# Designing a minibinder against ribonuclease VapC9

Target, archaeal ribonuclease VapC9: MKKILLDANFLLLPFESKLDLFGEIERIVGEPHSFFTTKSVKLELERFADLKNKKAVAAGCALSYLLPKIALIEDAGYADDSLFALAKKEKFIVCTNDAGLRSRLRAEKIPTIIMRNHKLALL

Starting binder: SREARENIASLEMVIEIVEAVPASPKEAKRRMRKHIVDWIDYNLEQEKDEENKAKFRKLLAMAEKL

This is the structural model for those sequences.
Amino acid sequence: MKKILLDANFLLLPFESKLDLFGEIERIVGEPHSFFTTKSVKLELERFADLKNKKAVAAGCALSYLLPKIALIEDAGYADDSLFALAKKEKFIVCTNDAGLRSRLRAEKIPTIIMRNHKLALL
Amino acid sequence: SREARENIASLEMVIEIVEAVPASPKEAKRRMRKHIVDWIDYNLEQEKDEENKAKFRKLLAMAEKL
């Protein structure tokens, strides 16, 4: 059972573009898998939802529709640090486009899903 | 303005996306509709151009049907 860990910006993608997030990840992974995110990511989305822009709408939609469909891991601190710590401790595939987090994950040889040219890719 | 045109395009896209979301559970779709309507209302409050106001009102009518 593969474990997929989603950052905040990945959860915005279905509502900022026409990306079928879960379907595309299923296609790339090709094995039984489960979706996870963290309390710190949820809090980040809640802060986005308070803005007056398209990101706020996407975050509100993600909180309403996507969050109930994924498992929530309790954590503390900044989202990127917590995602990295979890991925070091347990076997996760991490979904992120953040350059800093990607660099840290690559250094630890943790598998990463990115979005490039409107397509998801497993690194 | 450029910002208004970009917001209109973004609203058209997200309305289309949410329209395609299954109606069950009803609460999730209702909340998504509310986020869209709230942003349209915010744009209407800030907008001074009558042509752009008309576009936002059309988007509001579409969003309220979600």

Every structure and effect described here comes from a computer prediction, not a measurement.

## Helix 1 and the middle of helix 2

What happens when the binder takes two replacements in helix 1, V to W at position 14 and I to P at position 17?

Result: The mutant ranks far worse, so the starting design remains the incumbent, the best so far. Binder V14 originally rests on target V57, and I17 on target F15 and K18. The mutant has no reliably predicted position on the target. Tryptophan may be too bulky and proline may disrupt the helix, but their effects cannot be separated.

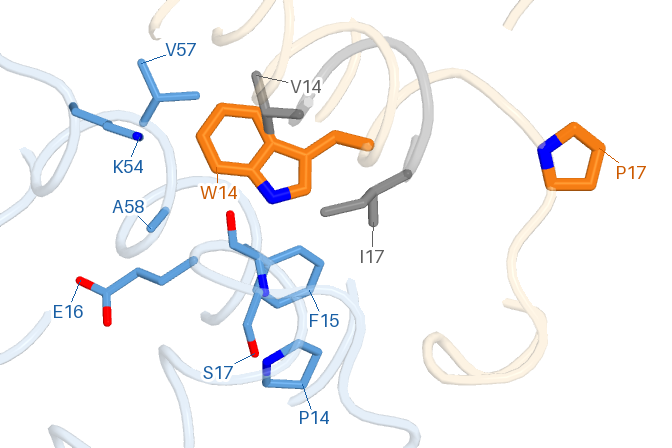
V to W at position 14 and I to P at position 17 near target F15 and V57, with old side chains gray, new ones orange and target residues blue. In every panel, a dashed line is a polar contact in that particular model; the text goes by what most predictions agree on, which may be fewer bonds.

How does I to L at position 17 fare alone?

Result: Predicted affinity falls sharply. Leucine lies against target F15 and K18 just as isoleucine does, so the contacts do not explain the loss. The two side chains are equal in size but branch at different carbons, which suggests that this site is sensitive to shape.

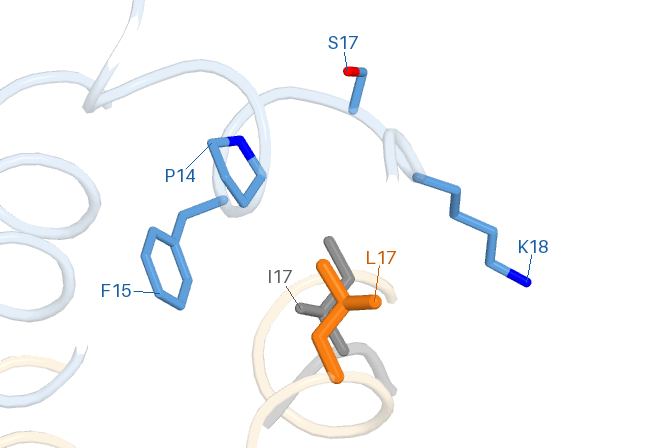
I to L at position 17, beside target F15 and K18.

What follows from V to E at position 14, in helix 1, together with I to F at position 36, in helix 2?

Result: A large predicted loss. In the incumbent, V14 sits against target V57 and I36 grazes it, while the mutant cannot be placed with confidence. Burying a charge beside a valine could be costly, and so could fitting in a large ring.

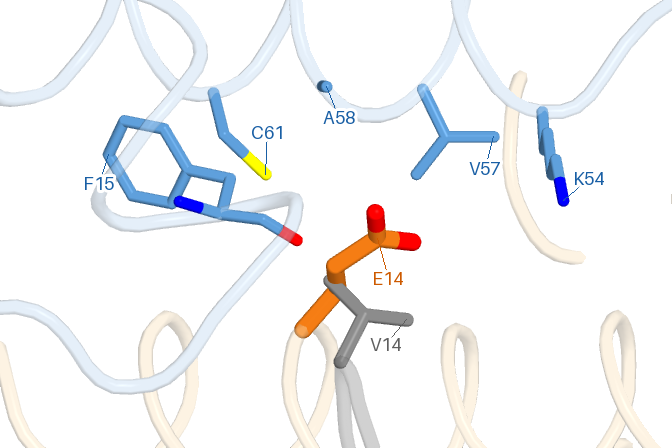
V to E at position 14, with target F15, V57 and C61.

Suppose the binder takes E to D at position 16, in helix 1, and M to N at position 32, in helix 2. How does it rank?

Result: It ranks far worse. The incumbent's E16 forms a salt bridge with target K18, and its M32 lies across target F15, C61 and Y65. No dependable complex emerges for the mutant. Aspartate keeps the charge with less reach, and the short, polar asparagine seems a poor match for a hydrophobic patch. Either could contribute.

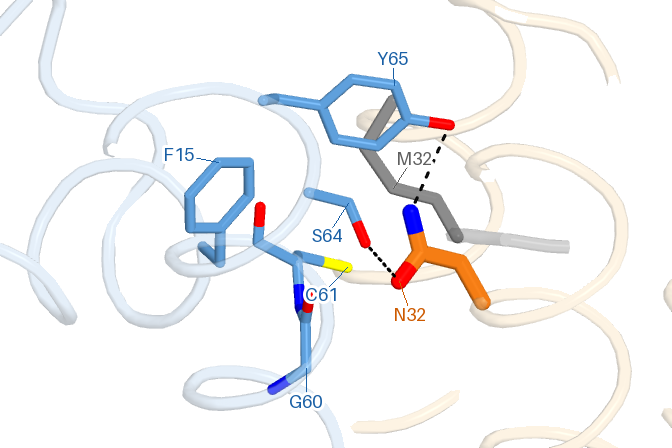
M to N at position 32, facing target F15, C61 and Y65.

What is the effect of V to N at position 18, in helix 1, combined with I to M at position 36?

Result: Predicted affinity falls a long way. Binder V18 only brushes target C61, as I36 does target V57, yet the mutant's placement becomes uncertain. Such light contacts hardly explain the loss. One possibility is that these hydrophobic residues help hold the binder's helices together.

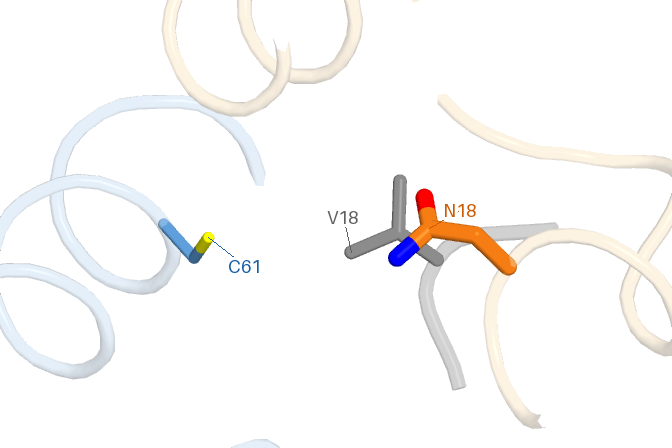
V to N at position 18 near target C61, with the mutant overlaid on the incumbent's pose.

## Around target Y65

How does the binder respond to V to A at position 21, in the loop between its helices?

Result: This single replacement brings a large predicted loss. Binder V21 leans on target Y65, and with alanine there is no trustworthy arrangement of the two proteins. Only two methyl groups are removed, so their packing against the tyrosine, or their support of the loop, appears to matter.

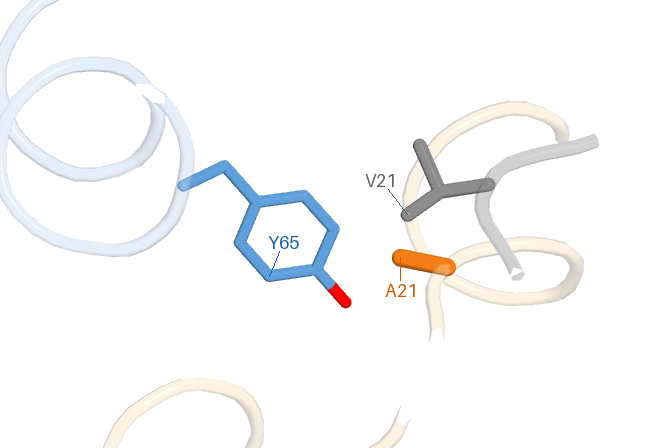
V to A at position 21, next to target Y65.

What about A to T at position 28 with M to G at position 32, both in helix 2?

Result: The pair ranks far worse than the incumbent. Both original residues touch target Y65, and M32 also reaches target F15 and C61. The mutant's contacts are too uncertain to read. Glycine removes the side chain and tends to loosen a helix, while threonine is a poorer helix former than alanine, so packing and fold may both suffer.

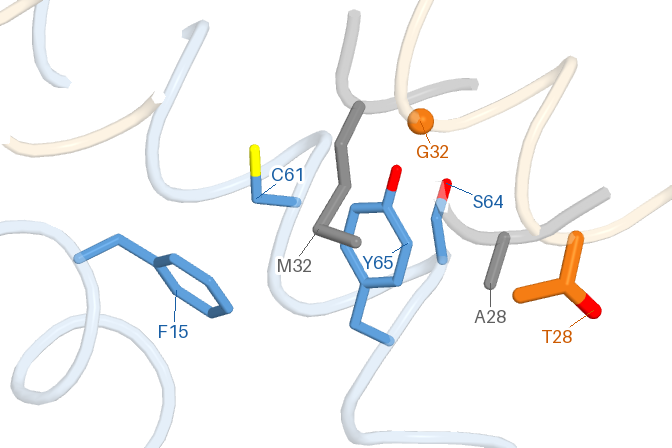
A to T at position 28 and M to G at position 32, with target F15, C61 and Y65.

## Beside target S17 and K18

Where does a mutant rank with M to D at position 13 and E to I at position 16, both in helix 1?

Result: Far worse, leaving the starting design as the incumbent. Binder M13 rests against target S17, whereas D13 finds no consistent partner. Binder I16 gives up the salt bridge to target K18 and only skims that lysine. Both positions lose contact, and this mutant cannot say which matters more.

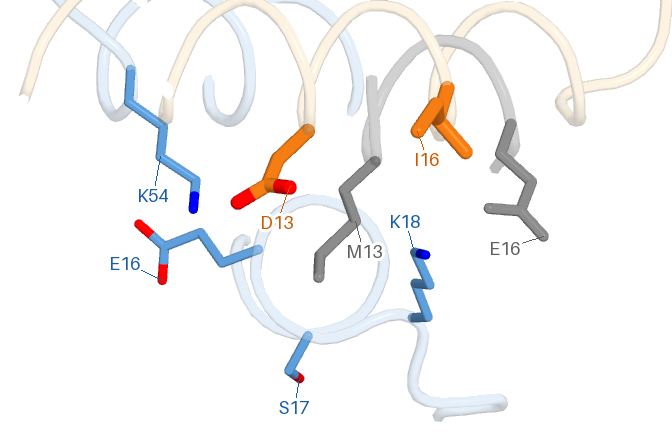
M to D at position 13 and E to I at position 16, near target S17 and K18.

## Helix 2 and the loop before it

What does W to F at position 39, in helix 2, do?

Result: Predicted affinity rises, and the mutant becomes the incumbent. Binder W39 contacts target N53, K54 and V57. F39 keeps them all and adds target K52, while binder V14 now also reaches target F15. The smaller ring plausibly lets the helices settle more snugly while still covering the valine and the nonpolar stems of the lysines.

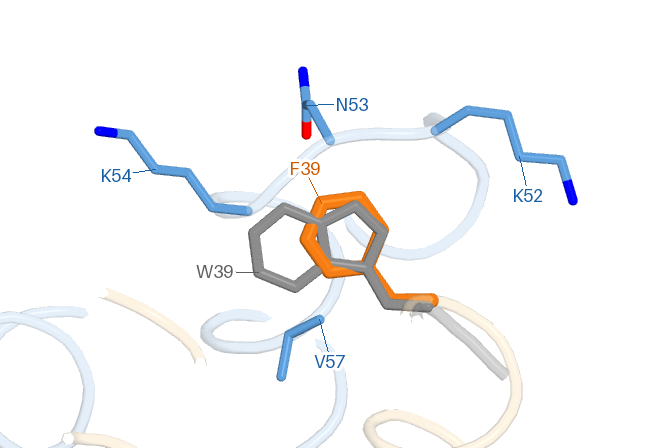
W to F at position 39, among target K52, N53, K54 and V57.

With F39 carried forward, what comes of P to E at position 25, in the loop, and H to Y at position 35, in helix 2?

Result: A predicted gain, and both replacements join the incumbent. Binder P25 has no lasting contact with the target, but E25 lies against target Y65 and forms a salt bridge with target K69. Binder Y35 keeps the histidine's contact with target G60 and extends to target A49. A glycine leaves an open surface that a longer aromatic side chain may cover well, though this pair alone does not assign the credit.

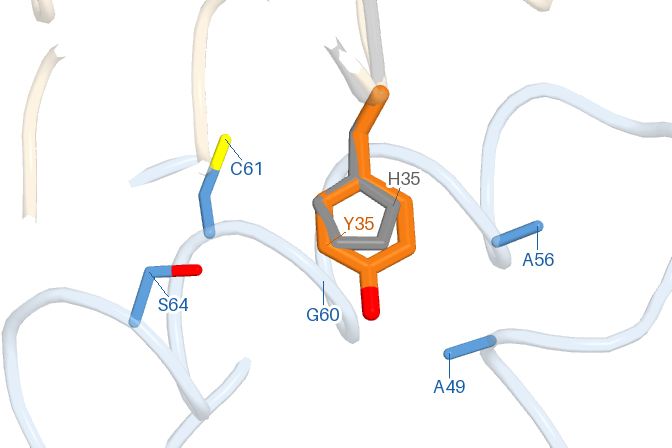
H to Y at position 35, with target A49 and G60.

How does I to F at position 36 fare by itself in this incumbent?

Result: It ranks far worse. F36 presses on target V57, which I36 only grazes, but binder V14 loses its hold on that valine and binder E6 loses its salt bridge with target K54. The ring seems to wedge helix 1 away. A closer contact at one position can come at the expense of others.

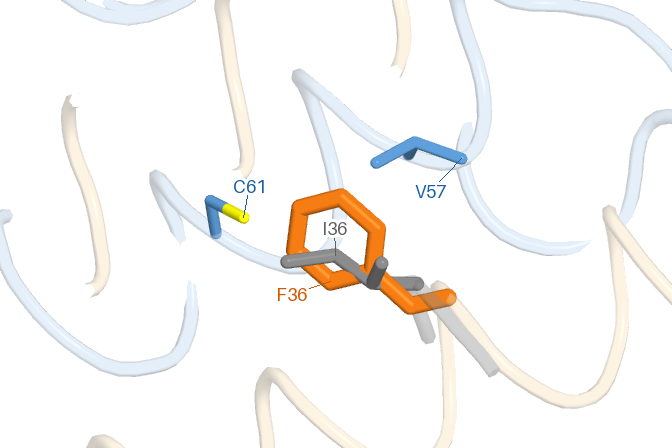
I to F at position 36, beside target V57 and C61.

What happens with E to A at position 25?

Result: Predicted affinity holds about level, and the incumbent keeps E25. Alanine still touches target Y65 but cannot pair with target K69. That salt bridge therefore looks dispensable, and the earlier gain more likely comes from binder Y35, the removal of proline or the added contact with target Y65.

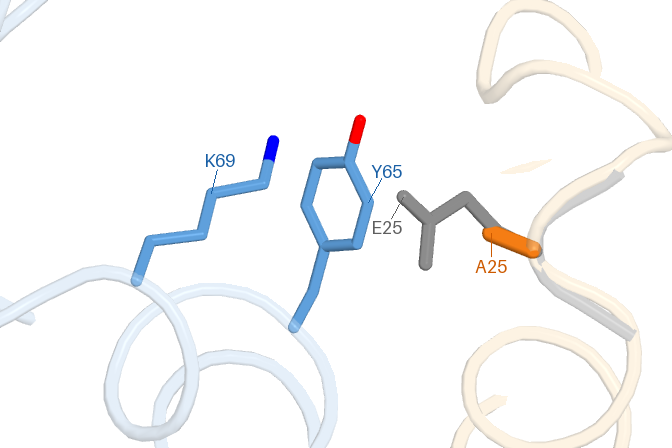
E to A at position 25, with target Y65 and K69.

How do A to L at position 28 and R to M at position 31, both in helix 2, affect the ranking?

Result: It is essentially unchanged, and neither replacement is kept. Binder L28 meets target Y65 as alanine does, and M31 takes over the arginine's contact with target S64. Binder E25 adds a hydrogen bond to target Y65 without evident benefit. There appears to be room at position 28, and little need for a charge at position 31.

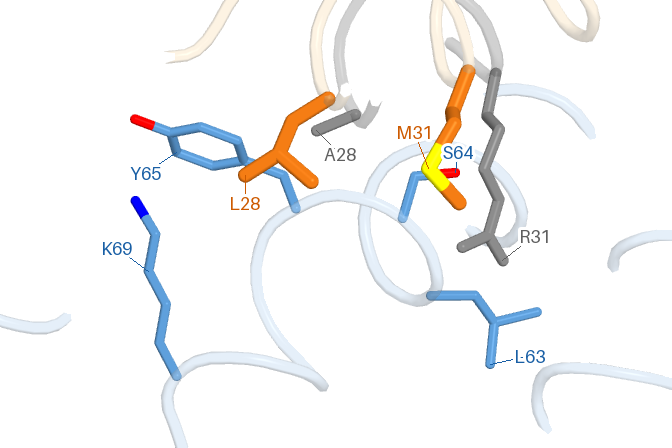
A to L at position 28 and R to M at position 31, near target S64 and Y65.

## The target lysines K18, K52 and K54

What is the outcome of Y to H at position 42, further along helix 2?

Result: There is no clear predicted gain or loss, so Y42 stays. Either ring lies against target K52. A flexible lysine can probably adjust to rings of different sizes.

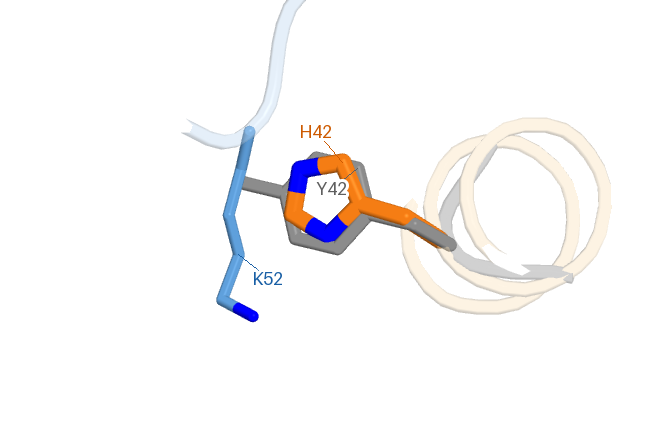
Y to H at position 42, beside target K52.

Back in helix 1, how does E to S at position 16 compare?

Result: The mutant ranks about level with the incumbent and is not adopted. Binder E16 both rests on target K18 and pairs with its charge, whereas serine makes a hydrogen bond to it. Either that bond compensates, or the interaction contributes little to begin with.

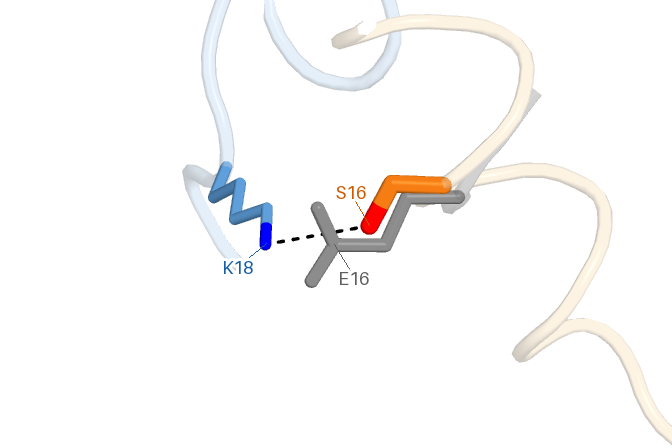
E to S at position 16, beside target K18.

What does Y to Q at position 42 change?

Result: Predicted affinity hardly moves, and the incumbent stands. Glutamine maintains the contact with target K52, although binder F39 no longer reaches that lysine. Position 42 apparently does not need an aromatic ring.

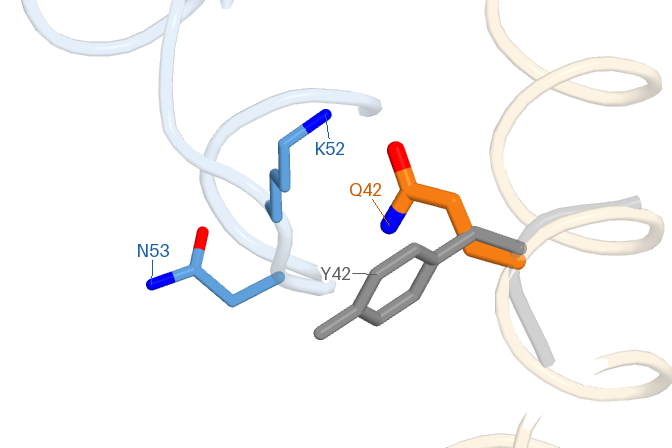
Y to Q at position 42, with target K52 and N53.

How does the binder fare with N to L at position 7, early in helix 1?

Result: The predicted loss is large. Binder N7 only brushes target K54, and leucine makes fuller contact with it. At the same time, that lysine loses its salt bridge with binder E6 and its packing with binder F39. Leucine may be pushing the lysine out of a favorable position.

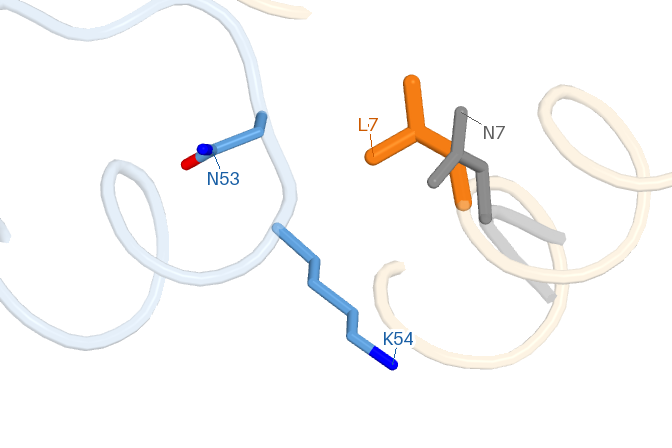
N to L at position 7, near target N53 and K54.

What follows from a charge reversal next door, E to K at position 6?

Result: The ranking stays about the same, and E6 is retained. The salt bridge with target K54 disappears, and binder K6 makes only glancing contact there. Losing this bridge is thus unlikely, alone, to explain the large losses with binder L7 and F36. Disturbed packing is the more plausible cause.

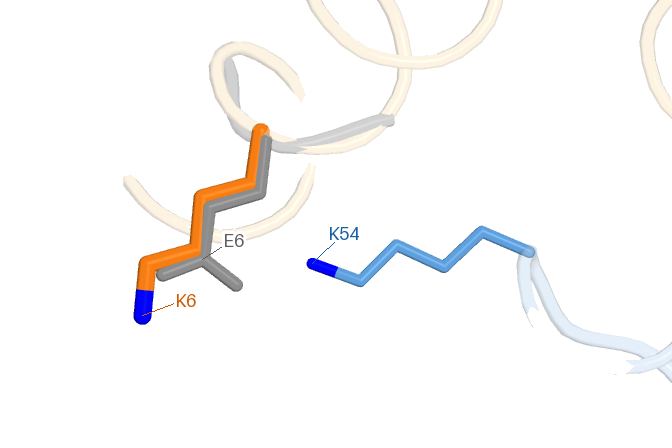
E to K at position 6, beside target K54.

What does the same reversal, E to K, do at position 16?

Result: Predicted affinity is roughly steady, and the incumbent keeps E16. Binder K16 has no stable target contact, so both the salt bridge and the packing with target K18 are gone, and binder M13 also parts from that lysine. Together with the serine mutant, this suggests that position 16 contributes little. It also casts suspicion on D13 in the earlier double mutant, although that pair is tested on the starting design and never separated.

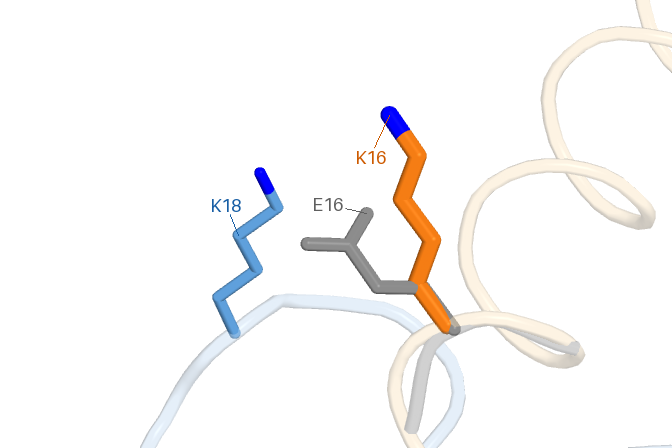
E to K at position 16, with target K18.

## The whole interface

The best design overall carries W to F at position 39, P to E at position 25 and H to Y at position 35. It ranks far better than the starting design, and its interface is predicted with confidence.

Final binder: SREARENIASLEMVIEIVEAVPASEKEAKRRMRKYIVDFIDYNLEQEKDEENKAKFRKLLAMAEKL

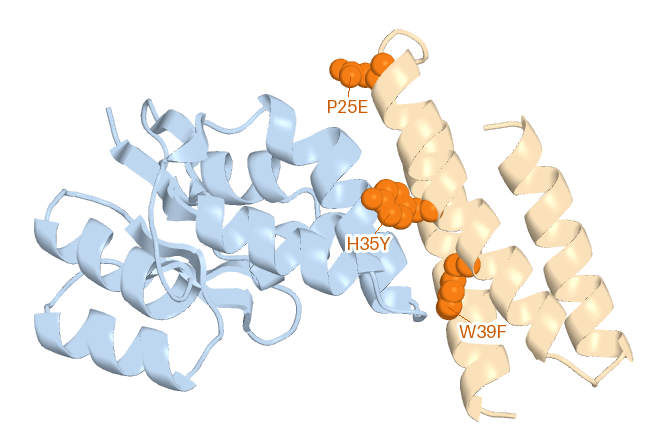
The final complex, with the target pale blue, the binder pale orange and the side chains that differ from the start as orange spheres.

The predictions favor a binder that fits nonpolar side chains closely against target F15, V57, C61 and Y65. On helix 1 and the loop, this means valine at position 14, isoleucine at 17 and valine at 21. Even leucine at 17 or alanine at 21 brings a large predicted loss. Methionines at 13 and 32 also look worth keeping, although the evidence for them, as for binder V14 and V18, comes only from double mutants.

On helix 2, the predictions prefer phenylalanine to tryptophan at position 39, against target K52, N53, K54 and V57. They also favor tyrosine at 35, over target A49 and G60, in combination with glutamate or alanine at 25.

The salt bridges from binder positions 6, 16 and 25 can each be given up with little predicted change. Position 42 accepts tyrosine, histidine or glutamine, and positions 28 and 31 tolerate leucine and methionine together.

The predictions argue against phenylalanine at 36 and leucine at 7, which tighten a light contact while disrupting others. Less directly, they argue against proline or glycine within the helices, and against polar or charged residues at the hydrophobic positions. For predicted affinity to this target, the shape of the packing appears to matter more than any one of the charge pairs tested.